Q: The target is RES family NAD+ phosphorylase, a bacterial protein, and the binder is a small designed one.
Target sequence: MRLFRISSLEHLDDLTGLGASYQGGGRWNAPGVPALYFAQAASVAMLEMANYLPSPCLVPRNYRLGVFDVDDDIPIDHWTLHEMPDDWRDFPYPKSTQKRGTDWLIHGQAPLLAVPSTVVPGGLENTVLASPSRLGPETIHLRSAEADIFNPRAFSNTEPQDPA
Starting binder sequence: SKEKLQFLKDMYNGGEIKSYLEKGEFEKVLKLLKKIVEGENAEKYLNILKEFEKVAEEGIHKEILKHLIIDFVEIYIEKKESQ

Co-folded model of the target and the binder:
């Protein structure tokens, strides 16, 4: 299967789970808990990234959309939309989802967990949480790193792209 | 303004800008840049980054802000030197 991630190029192939979500927590991990976040589709990764940008036109120049090949027989757990806590879409990230995801990261068996993405209605597309300790480095490979993540025509009345 | 550009280049090449950003001193760097940079596009870009800094609550927002500030400085220097 294919998974997708957006980060700086130098960290794109860093699967330790010790990045920004380790430092400050993510939706599904408490601070200090190693976690990896992927999207099930490239468009989902792009929409999720848009939440962290001042504008879709202002993507750091060293950021890439990473395409990962993952072994087809890898175990993956699935949590459905109706299993979500009532506040699961809140920002700042609610303790309910951080606690439940942390429990899965520490005590779970599967390397991967598919959860609804907040950026796609109706639970139609997933974020994929990975346990760095259970995700073997031989089971996942970076295939490509795509630049120019957003089409500039989508933002035709946009703010300046260059500082000068 | 050649003096301001040289000051910016010295702070960037000397590692001071990156050092402040690694310490999370984003407002300090943005205030410094606002005093140095010239031009309407540069000022608009800095205003966007200053507004983003106000809402950058989590590590991923701060990491993105760090890289955007570095990009700003590098692009600004490159374009001013080519003029």
């Amino acid at each position: 299967m294919r998974l997708f991630r957006i980060s700086s190029l130098e960290h794109l192939d860093d699967l330790t789970g010790l990045g920004a979500s380790y430092q400050g927590g993510g939706r599904w991990n408490a601070p200090g808990v190693p976690a990896l976040y992927f999207a099930q589709a490239a468009s989902v990764a792009m929409l999720e990234m848009a939440n962290y940008l001042p504008s879709p036109c202002l993507v750091p120049r060293n950021y890439r959309l990473g395409v990962f090949d993952v072994d087809d027989d890898i175990p993956i757990d699935h949590w459905t939309l109706h299993e979500m806590p009532d506040d699961w879409r809140d920002f700042p990230y609610p303790k309910s989802t951080q606690k439940r995801g942390t429990d899965w990261l520490i005590h779970g068996q599967a390397p991967l967990l598919a959860v609804p993405s907040t950026v796609v209605p109706g639970g139609l597309e997933n974020t994929v949480l990975a346990s760095p300790s259970r995700l073997g480095p031989e089971t996942i490979h970076l295939r490509s790193a795509e630049a120019d993540i957003f089409n500039p025509r989508a933002f035709s009345n946009t703010e300046p792209q260059d500082p000068a | 303004s050649k003096e301001k550009l040289q000051f910016l280049k010295d702070m960037y090449n000397g590692g001071e800008i990156k050092s402040y950003l690694e310490k999370g001193e984003f407002e300090k760097v943005l205030k410094l840049l606002k005093k140095i940079v010239e031009g309407e596009n540069a000022e608009k870009y800095l205003n966007i980054l200053k507004e983003f800094e106000k809402v950058a609550e989590e590590g991923i927002h701060k990491e993105i802000l760090k890289h955007l500030i570095i990009d700003f400085v590098e692009i600004y220097i490159e374009k001013k030197e080519s003029q």
Everything discussed here, structures and outcomes alike, is computed; nothing has been measured. First candidate: p.Gly59Ser, at the start of the binder's fifth helix. The old glycine only grazes the target's Ala20, which sits in a helix. Tighter or looser predicted binding after this substitution?

A: Tighter, by a plain margin in the predictions, so Ser59 is carried forward. The serine now packs against the target's Ala20. A likely reason is size: glycine has no side chain to offer, while serine's is small enough to sit beside an alanine.

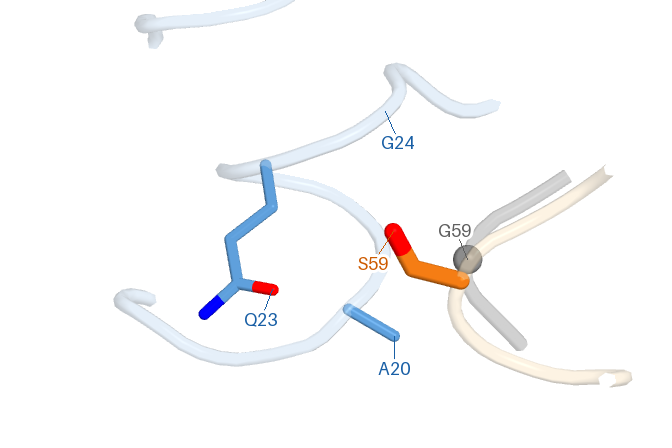
Close-up of p.Gly59Ser, with the old side chain in gray, the new one in orange and the target's Ala20, Gln23 and Gly24 in blue. These views use one predicted model apiece and draw its polar contacts as dashes; the description keeps to bonds found in a majority of the models.

Q: Next, on the incumbent with Ser59, comes p.Glu40Gln/Leu68Phe. Binder Glu40, in the fourth helix, has no lasting contact with the target. Binder Leu68, in the fifth, packs against the target's loop prolines Pro54 and Pro60. Assess whether the pair damages predicted binding to the target.

A: It does; predicted binding suffers badly, and the incumbent stays. The model no longer settles on a reliable placement of the binder, so there are no new contacts to read. Phenylalanine is bulkier than leucine and may not fit between those prolines, but the two substitutions arrive together and neither can be blamed alone.

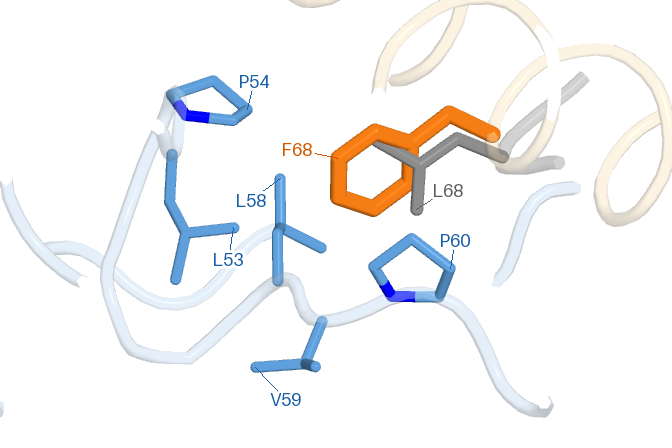
Close-up of the Leu68Phe part of p.Glu40Gln/Leu68Phe, with the target's Leu53, Pro54, Leu58, Val59 and Pro60.

Q: Now p.Ile60Glu, one position after the new serine. Binder Ile60 packs on the ring of the target's Tyr52, a helix residue. Does the substitution make this a weaker predicted binder of the target?

A: Yes, much weaker by prediction, and Ile60 is kept. No dependable arrangement of the two proteins emerges. The likely cost is polarity: a charged glutamate replaces a greasy side chain at a nonpolar contact.

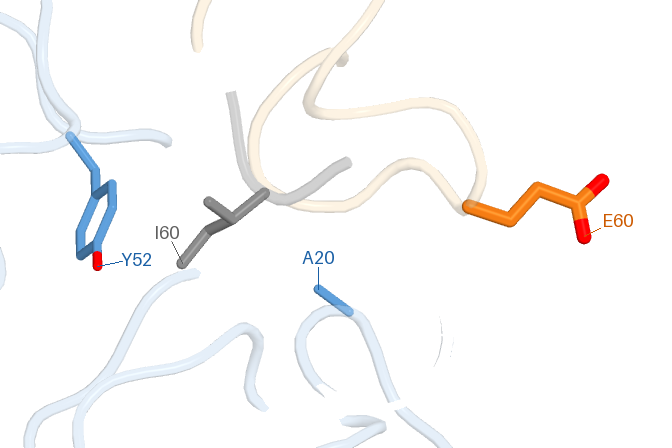
Close-up of p.Ile60Glu, the variant laid onto the earlier design's pose, with the target's Ala20 and Tyr52.

Q: The next candidate is p.Glu63Asp, further along the fifth helix. Binder Glu63 lies at the fringe of the interface, just brushing the target's His11 and Tyr63. Estimate whether the substitution improves, impairs or maintains predicted binding.

A: It likely impairs binding, and the predicted loss is large, so Glu63 remains. The modelled complex loses its definition. Aspartate keeps the negative charge but is shorter, so reach may matter; still, the old contacts are too faint to explain a fall of this size.

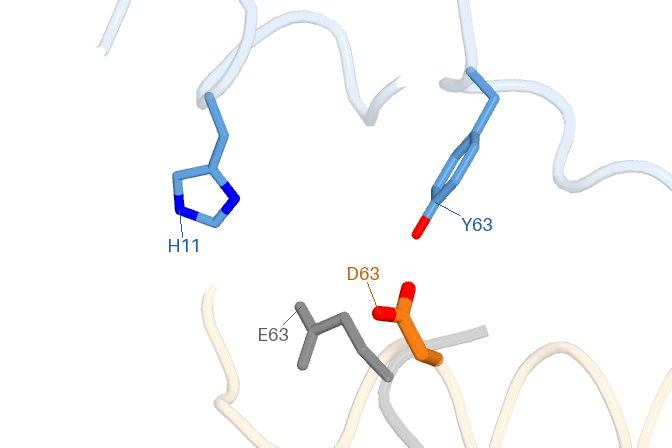
Close-up of p.Glu63Asp, the variant laid onto the earlier design's pose, with the target's His11 and Tyr63.

Q: Then p.Ile75Val, towards the far end of the same helix. Binder Ile75 packs along the target's Arg61, in a loop. Harmful or helpful, by prediction?

A: Harmful, apparently, and strongly so; the incumbent keeps Ile75. The predictions give no trustworthy pose for the valine version. Valine is just as nonpolar but slightly smaller, so the likeliest loss is some of the greasy surface lying against the arginine. That is a small change for so large a predicted effect.

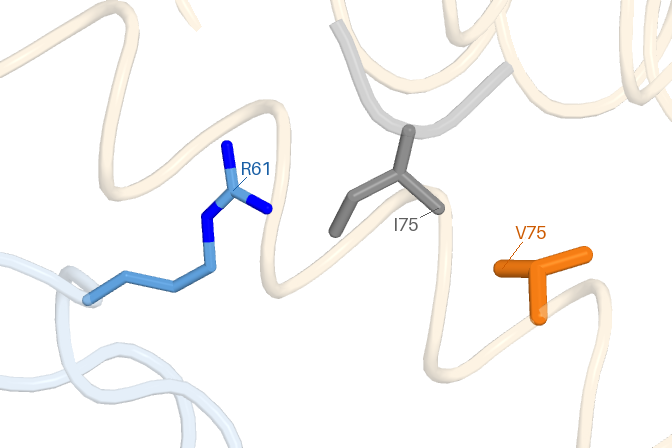
Close-up of p.Ile75Val, the variant laid onto the earlier design's pose, with the target's Arg61.

Q: Next is p.His61Glu/Glu63Asp. Binder His61 packs on the target's Tyr52 and Phe91, while binder Glu63 still only brushes His11 and Tyr63. Tighter or looser predicted binding with both in place?

A: Tighter, plainly, and both substitutions join the incumbent. Binder Glu61 still packs on the target's Tyr52 but leaves Phe91, and binder Asp63 forms a hydrogen bond with the target's Tyr63. Elsewhere, binder Phe52 gives up its contact with Leu53, and binder His67 its contact with Tyr63. The new hydrogen bond may help, since a carboxylate pairs well with a tyrosine hydroxyl. Yet Asp63 fared badly beside His61, so the gain belongs to the pair, and Glu61 has not been tried alone.

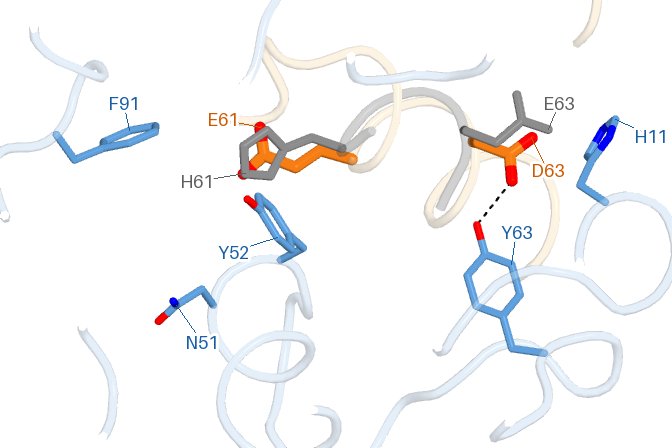
Close-up of p.His61Glu/Glu63Asp, with the target's His11, Asn51, Tyr52, Tyr63 and Phe91.

Q: On that incumbent, consider p.Leu68Gln/Ile75Arg. Binder Leu68 packs among the target's Pro54, Leu58, Val59 and Pro60; binder Ile75 packs on Arg61. Assess whether this pair damages predicted binding.

A: It does, severely, and neither change is kept. Binder Gln68 uses its side chain to hydrogen-bond the backbone of the target's Leu58 and still packs on Pro60, but loses its other neighbours. Binder Arg75 packs on Arg61 and Pro163, which sets like charges close together. Binder Ile64 also lets go of Leu53 and Pro60, while a few contacts appear elsewhere, such as binder Ile48 on Pro54. Lost greasy packing and charge repulsion are both plausible causes, and this candidate cannot separate them.

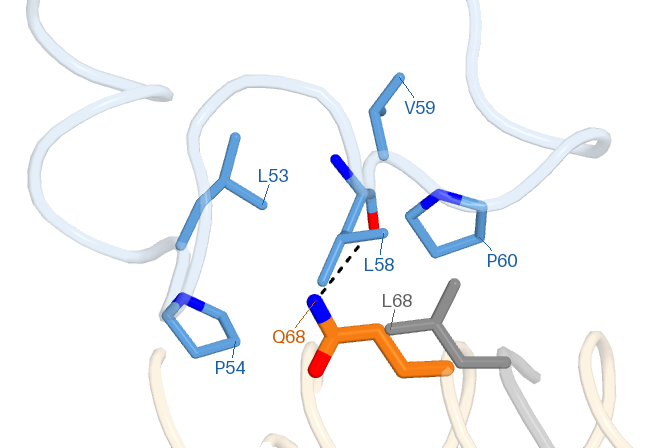
Close-up of the Leu68Gln part of p.Leu68Gln/Ile75Arg, with the target's Leu53, Pro54, Leu58, Val59 and Pro60.

Q: The next candidate is p.His67Asp. Binder His67, midway along the fifth helix, packs on the target's loop residues Pro60 and Asn62. Does the substitution make this a weaker predicted binder?

A: No, a plainly stronger one, and Asp67 is carried forward. The aspartate still packs on the target's Pro60 and now hydrogen-bonds Asn62. Binder Phe52 regains Leu53, while the hydrogen bond from binder Asp63 to Tyr63 disappears. The probable benefit is polar matching: a compact carboxylate suits an asparagine, whose side chain can hydrogen-bond with it.

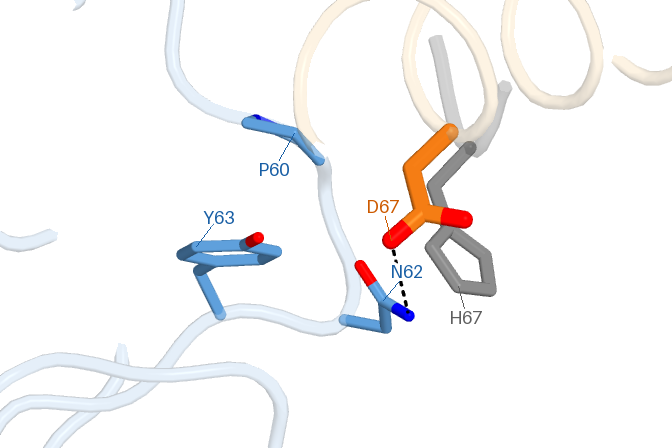
Close-up of p.His67Asp, with the target's Pro60, Asn62 and Tyr63.

Q: p.Ile60Glu comes up again, now on an incumbent that also carries Glu61, Asp63 and Asp67. Binder Ile60 still packs on the target's Tyr52. Estimate whether it improves, impairs or maintains predicted binding.

A: It likely impairs binding, again by a wide margin, so Ile60 stays. As before, the model finds no convincing way to dock the variant. The same inference holds in the new setting: a charge is a poor replacement for nonpolar packing against Tyr52.

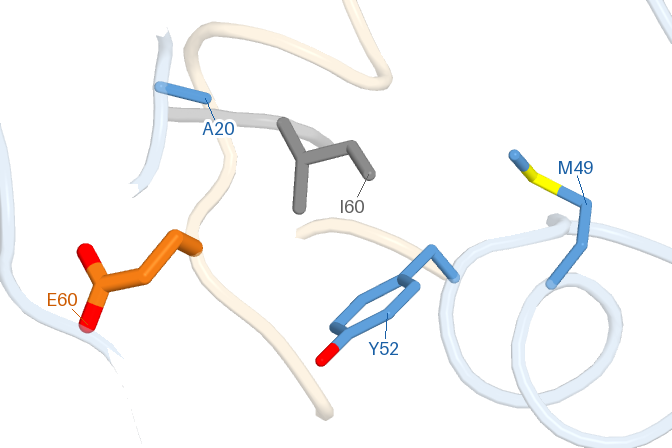
Close-up of p.Ile60Glu on the later incumbent, the variant laid onto the earlier design's pose, with the target's Ala20, Met49 and Tyr52.

Q: Next, p.Glu57Lys, in the binder loop leading into the fifth helix. Glu57 has no lasting contact with the target. Harmful or helpful, by prediction?

A: Harmful, apparently, and heavily; Glu57 is retained. The predicted complex becomes unreliable. The substitution reverses a charge, but with no target contact before and no trusted pose after, the contacts do not explain the result.

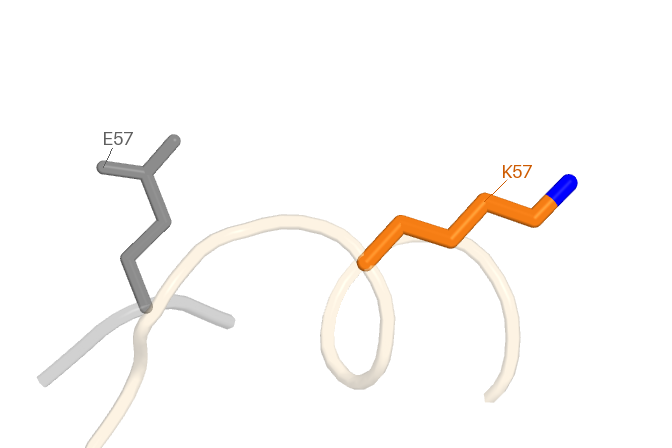
Close-up of p.Glu57Lys, the variant laid onto the earlier design's pose, with no target residue near enough to be drawn.

Q: What about p.Glu57Lys/Ile60Glu together? Binder Glu57 touches nothing steadily, and binder Ile60 packs on the target's Tyr52. Tighter or looser predicted binding?

A: Looser, by a large predicted margin, and the incumbent is unchanged. Again no pose can be relied on. Each substitution is also predicted to be costly by itself, and combining them brings no rescue. The charge placed against Tyr52 probably contributes; the part played by Lys57 stays unexplained.

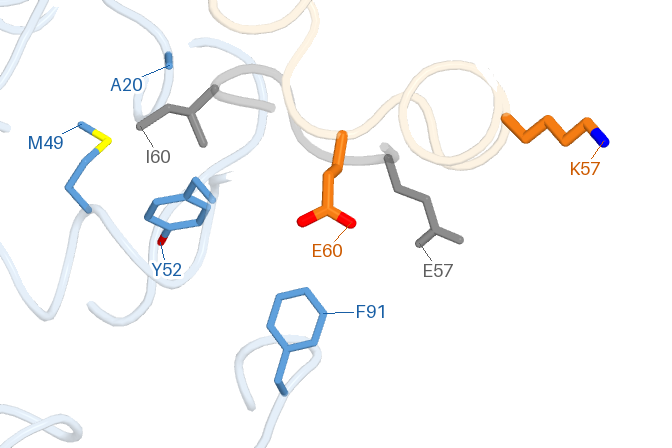
Close-up of p.Glu57Lys/Ile60Glu, the variant laid onto the earlier design's pose, with the target's Ala20, Met49, Tyr52 and Phe91.

Q: Now p.Glu58Val, in the same loop. Binder Glu58 packs against two aromatic loop residues of the target, Phe91 and Tyr93. Assess whether the substitution damages predicted binding.

A: It does, and badly, so Glu58 stays. Binder Val58 hardly meets Phe91 and misses Tyr93, and the whole binder moves. Binder Tyr45 loses Leu58, Ile48 loses Pro160 and Phe52 loses Leu53; in return, binder Val55 reaches Pro54 and Ile60 reaches Tyr93. Valine is shorter than glutamate, so it probably cannot cover the same aromatic surface.

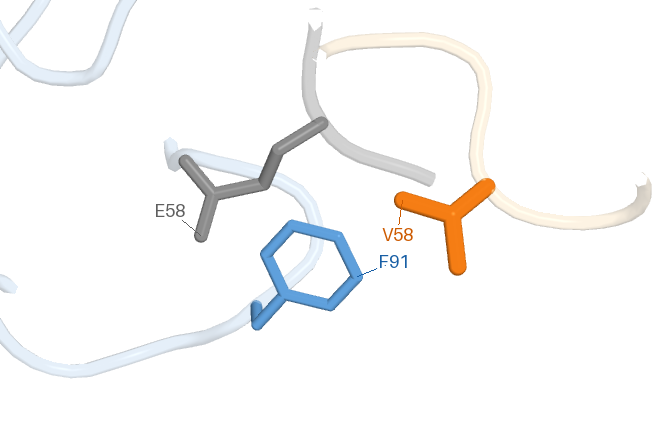
Close-up of p.Glu58Val, the old binder laid onto the new pose, with the target's Phe91.

Q: The next candidate is p.Asn47Ser, in the binder's fourth helix, where Asn47 makes no lasting contact with the target. Does this make a weaker predicted binder?

A: Yes, far weaker by prediction, and Asn47 is kept. Binder Ser47 does gain a hydrogen bond to the target's Gln161, but the pose shifts. Binder Tyr45 loses Leu58 and Pro163, and binder Ile48 loses Pro160, while binder Val55 picks up Pro54. The lost packing probably outweighs one new polar contact, though nothing in the contacts shows why so small a swap moves the binder.

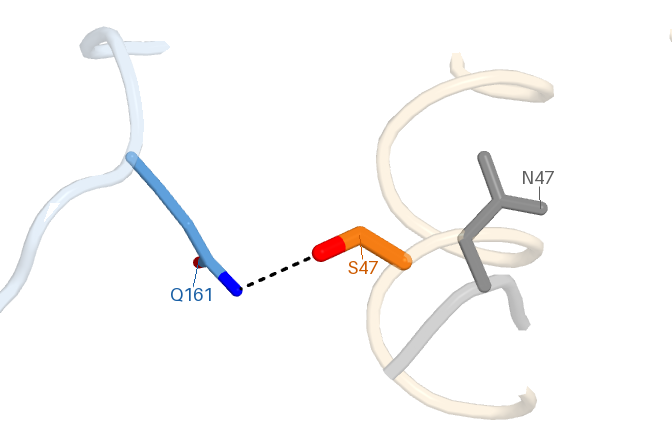
Close-up of p.Asn47Ser, with the target's Gln161.

Q: Then p.Ile64Ala, in the middle of the fifth helix. Binder Ile64 packs on the target's Tyr52, Leu53, Pro60 and Tyr63. Estimate whether it improves, impairs or maintains predicted binding.

A: It likely impairs binding, with a large predicted loss, and Ile64 remains. The model cannot place the alanine version with any assurance. Size is the natural inference: alanine is nonpolar too, but too small to fill the space isoleucine occupies among those neighbours.

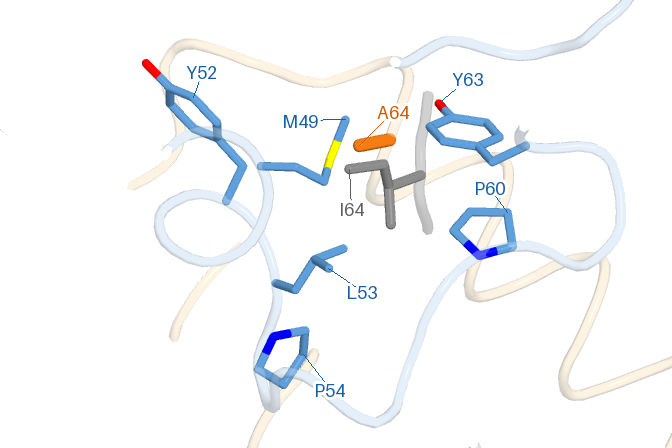
Close-up of p.Ile64Ala, with the target's Met49, Tyr52, Leu53, Pro54, Pro60 and Tyr63.

Q: Position 60 returns with p.Ile60Phe, exchanging one greasy side chain for a larger aromatic one. Binder Ile60 packs on the target's Tyr52. Harmful or helpful, by prediction?

A: Harmful, apparently, and strongly; Ile60 is still the incumbent's residue. Binder Phe60 holds no steady contact with the target, and the pose shifts. Binder Tyr45 loses Leu58, Ile48 loses Pro160 and Phe52 loses Leu53. Binder Val55 gains Pro54, and binder Glu78 gains a salt bridge with Arg61, without making up the difference. Phenylalanine's bulk is probably the trouble, so being nonpolar does not seem to be enough here.

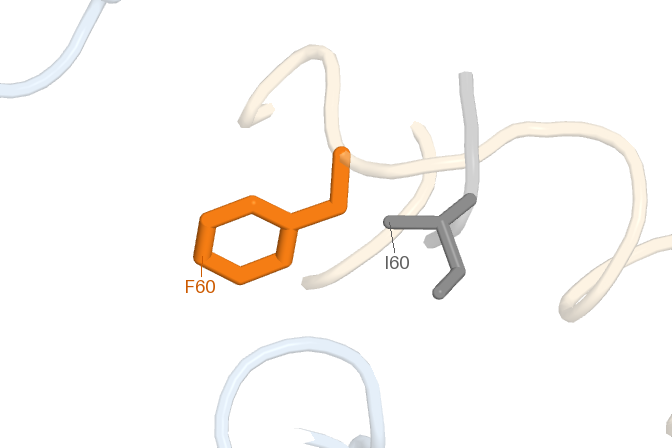
Close-up of p.Ile60Phe, the old binder laid onto the new pose, with no target residue near enough to be drawn.

Q: Next, p.Ser59Gly puts the original glycine back while leaving the other accepted substitutions in place. Binder Ser59 packs on the target's Ala20. Tighter or looser predicted binding?

A: Looser, and by a large margin, so Ser59 stays. The predicted pose is no longer dependable. This agrees in direction with the first candidate: removing the side chain removes what packs on Ala20. The loss here looks larger than the original gain, which the contacts do not explain.

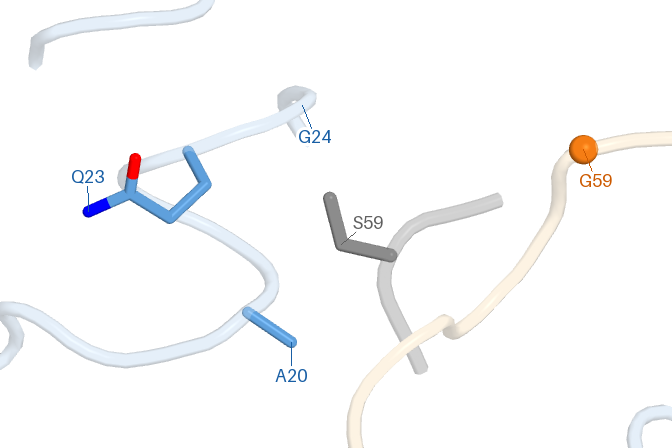
Close-up of p.Ser59Gly, the variant laid onto the earlier design's pose, with the target's Ala20, Gln23 and Gly24.

Q: Now p.Glu58Val/Ile60Glu. Binder Glu58 packs on the target's Phe91 and Tyr93, and binder Ile60 on Tyr52. Assess whether the pair damages predicted binding.

A: It does, severely, and neither substitution is adopted. No credible pose comes out. Both are predicted to be harmful singly as well, and the pair simply moves the nonpolar and charged side chains to places where each has already done poorly.

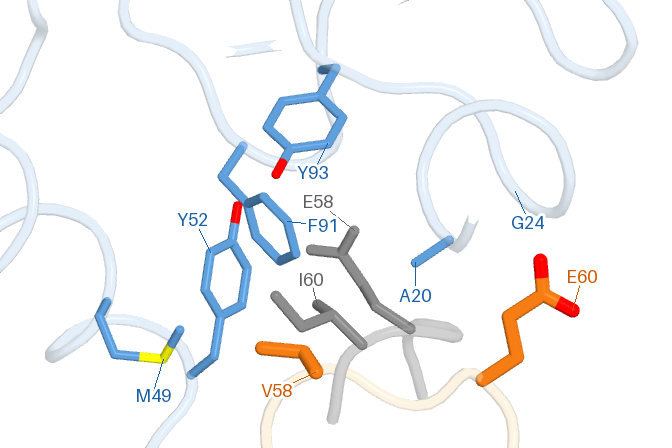
Close-up of p.Glu58Val/Ile60Glu, the variant laid onto the earlier design's pose, with the target's Ala20, Gly24, Met49, Tyr52, Phe91 and Tyr93.

Q: Which design is the overall best, and how does it compare with the start?

A: It is the incumbent set by p.His67Asp, which combines p.Gly59Ser/His61Glu/Glu63Asp/His67Asp. It is predicted to bind far better than the starting design, with a confidently modelled interface.
Final binder sequence: SKEKLQFLKDMYNGGEIKSYLEKGEFEKVLKLLKKIVEGENAEKYLNILKEFEKVAEESIEKDILKDLIIDFVEIYIEKKESQ

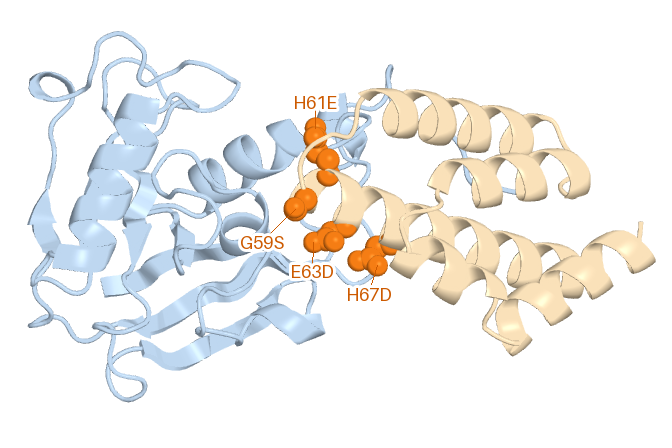
The whole final complex, with the target in pale blue, the binder in pale orange and the side chains that differ from the start as orange spheres.

Q: What, then, does this target want from a binder?

A: The predictions favor a fifth helix with a greasy face and selected polar contacts. Isoleucine is the best residue tried at binder position 60, against the target's Tyr52: glutamate and phenylalanine both fail there. Position 64 wants isoleucine's bulk rather than alanine's, among Tyr52, Leu53, Pro60 and Tyr63. Position 75 favors isoleucine over valine beside Arg61; arginine looks unwise there, though it was tried only together with Gln68. Leucine at 68 suits the surrounding prolines, but its replacements always came with a second substitution, so that lesson is tentative.

Among the smaller and polar positions, serine at 59 is favored over glycine against Ala20, in both directions tested. Aspartate at 67 is favored over histidine, with Asn62 as its partner. Glu61 and Asp63 are favored as a pair; Asp63 without Glu61 is not. In the loop, Glu58 covers Phe91 and Tyr93 better than valine does.

Other modelled contacts look worth keeping, though no candidate tests them: binder Asp71 and Glu74 form salt bridges with Arg61, Lys79 forms one with Asp162, and Tyr45, Ile48, Phe52 and Phe72 pack on the target's loops.

What to avoid is a charge facing Tyr52, a shortened side chain where packing is close, and the assumption that residues without contacts are free to change. Glu57 and Asn47 touch nothing steadily, yet the substitutions tried there are predicted to be costly.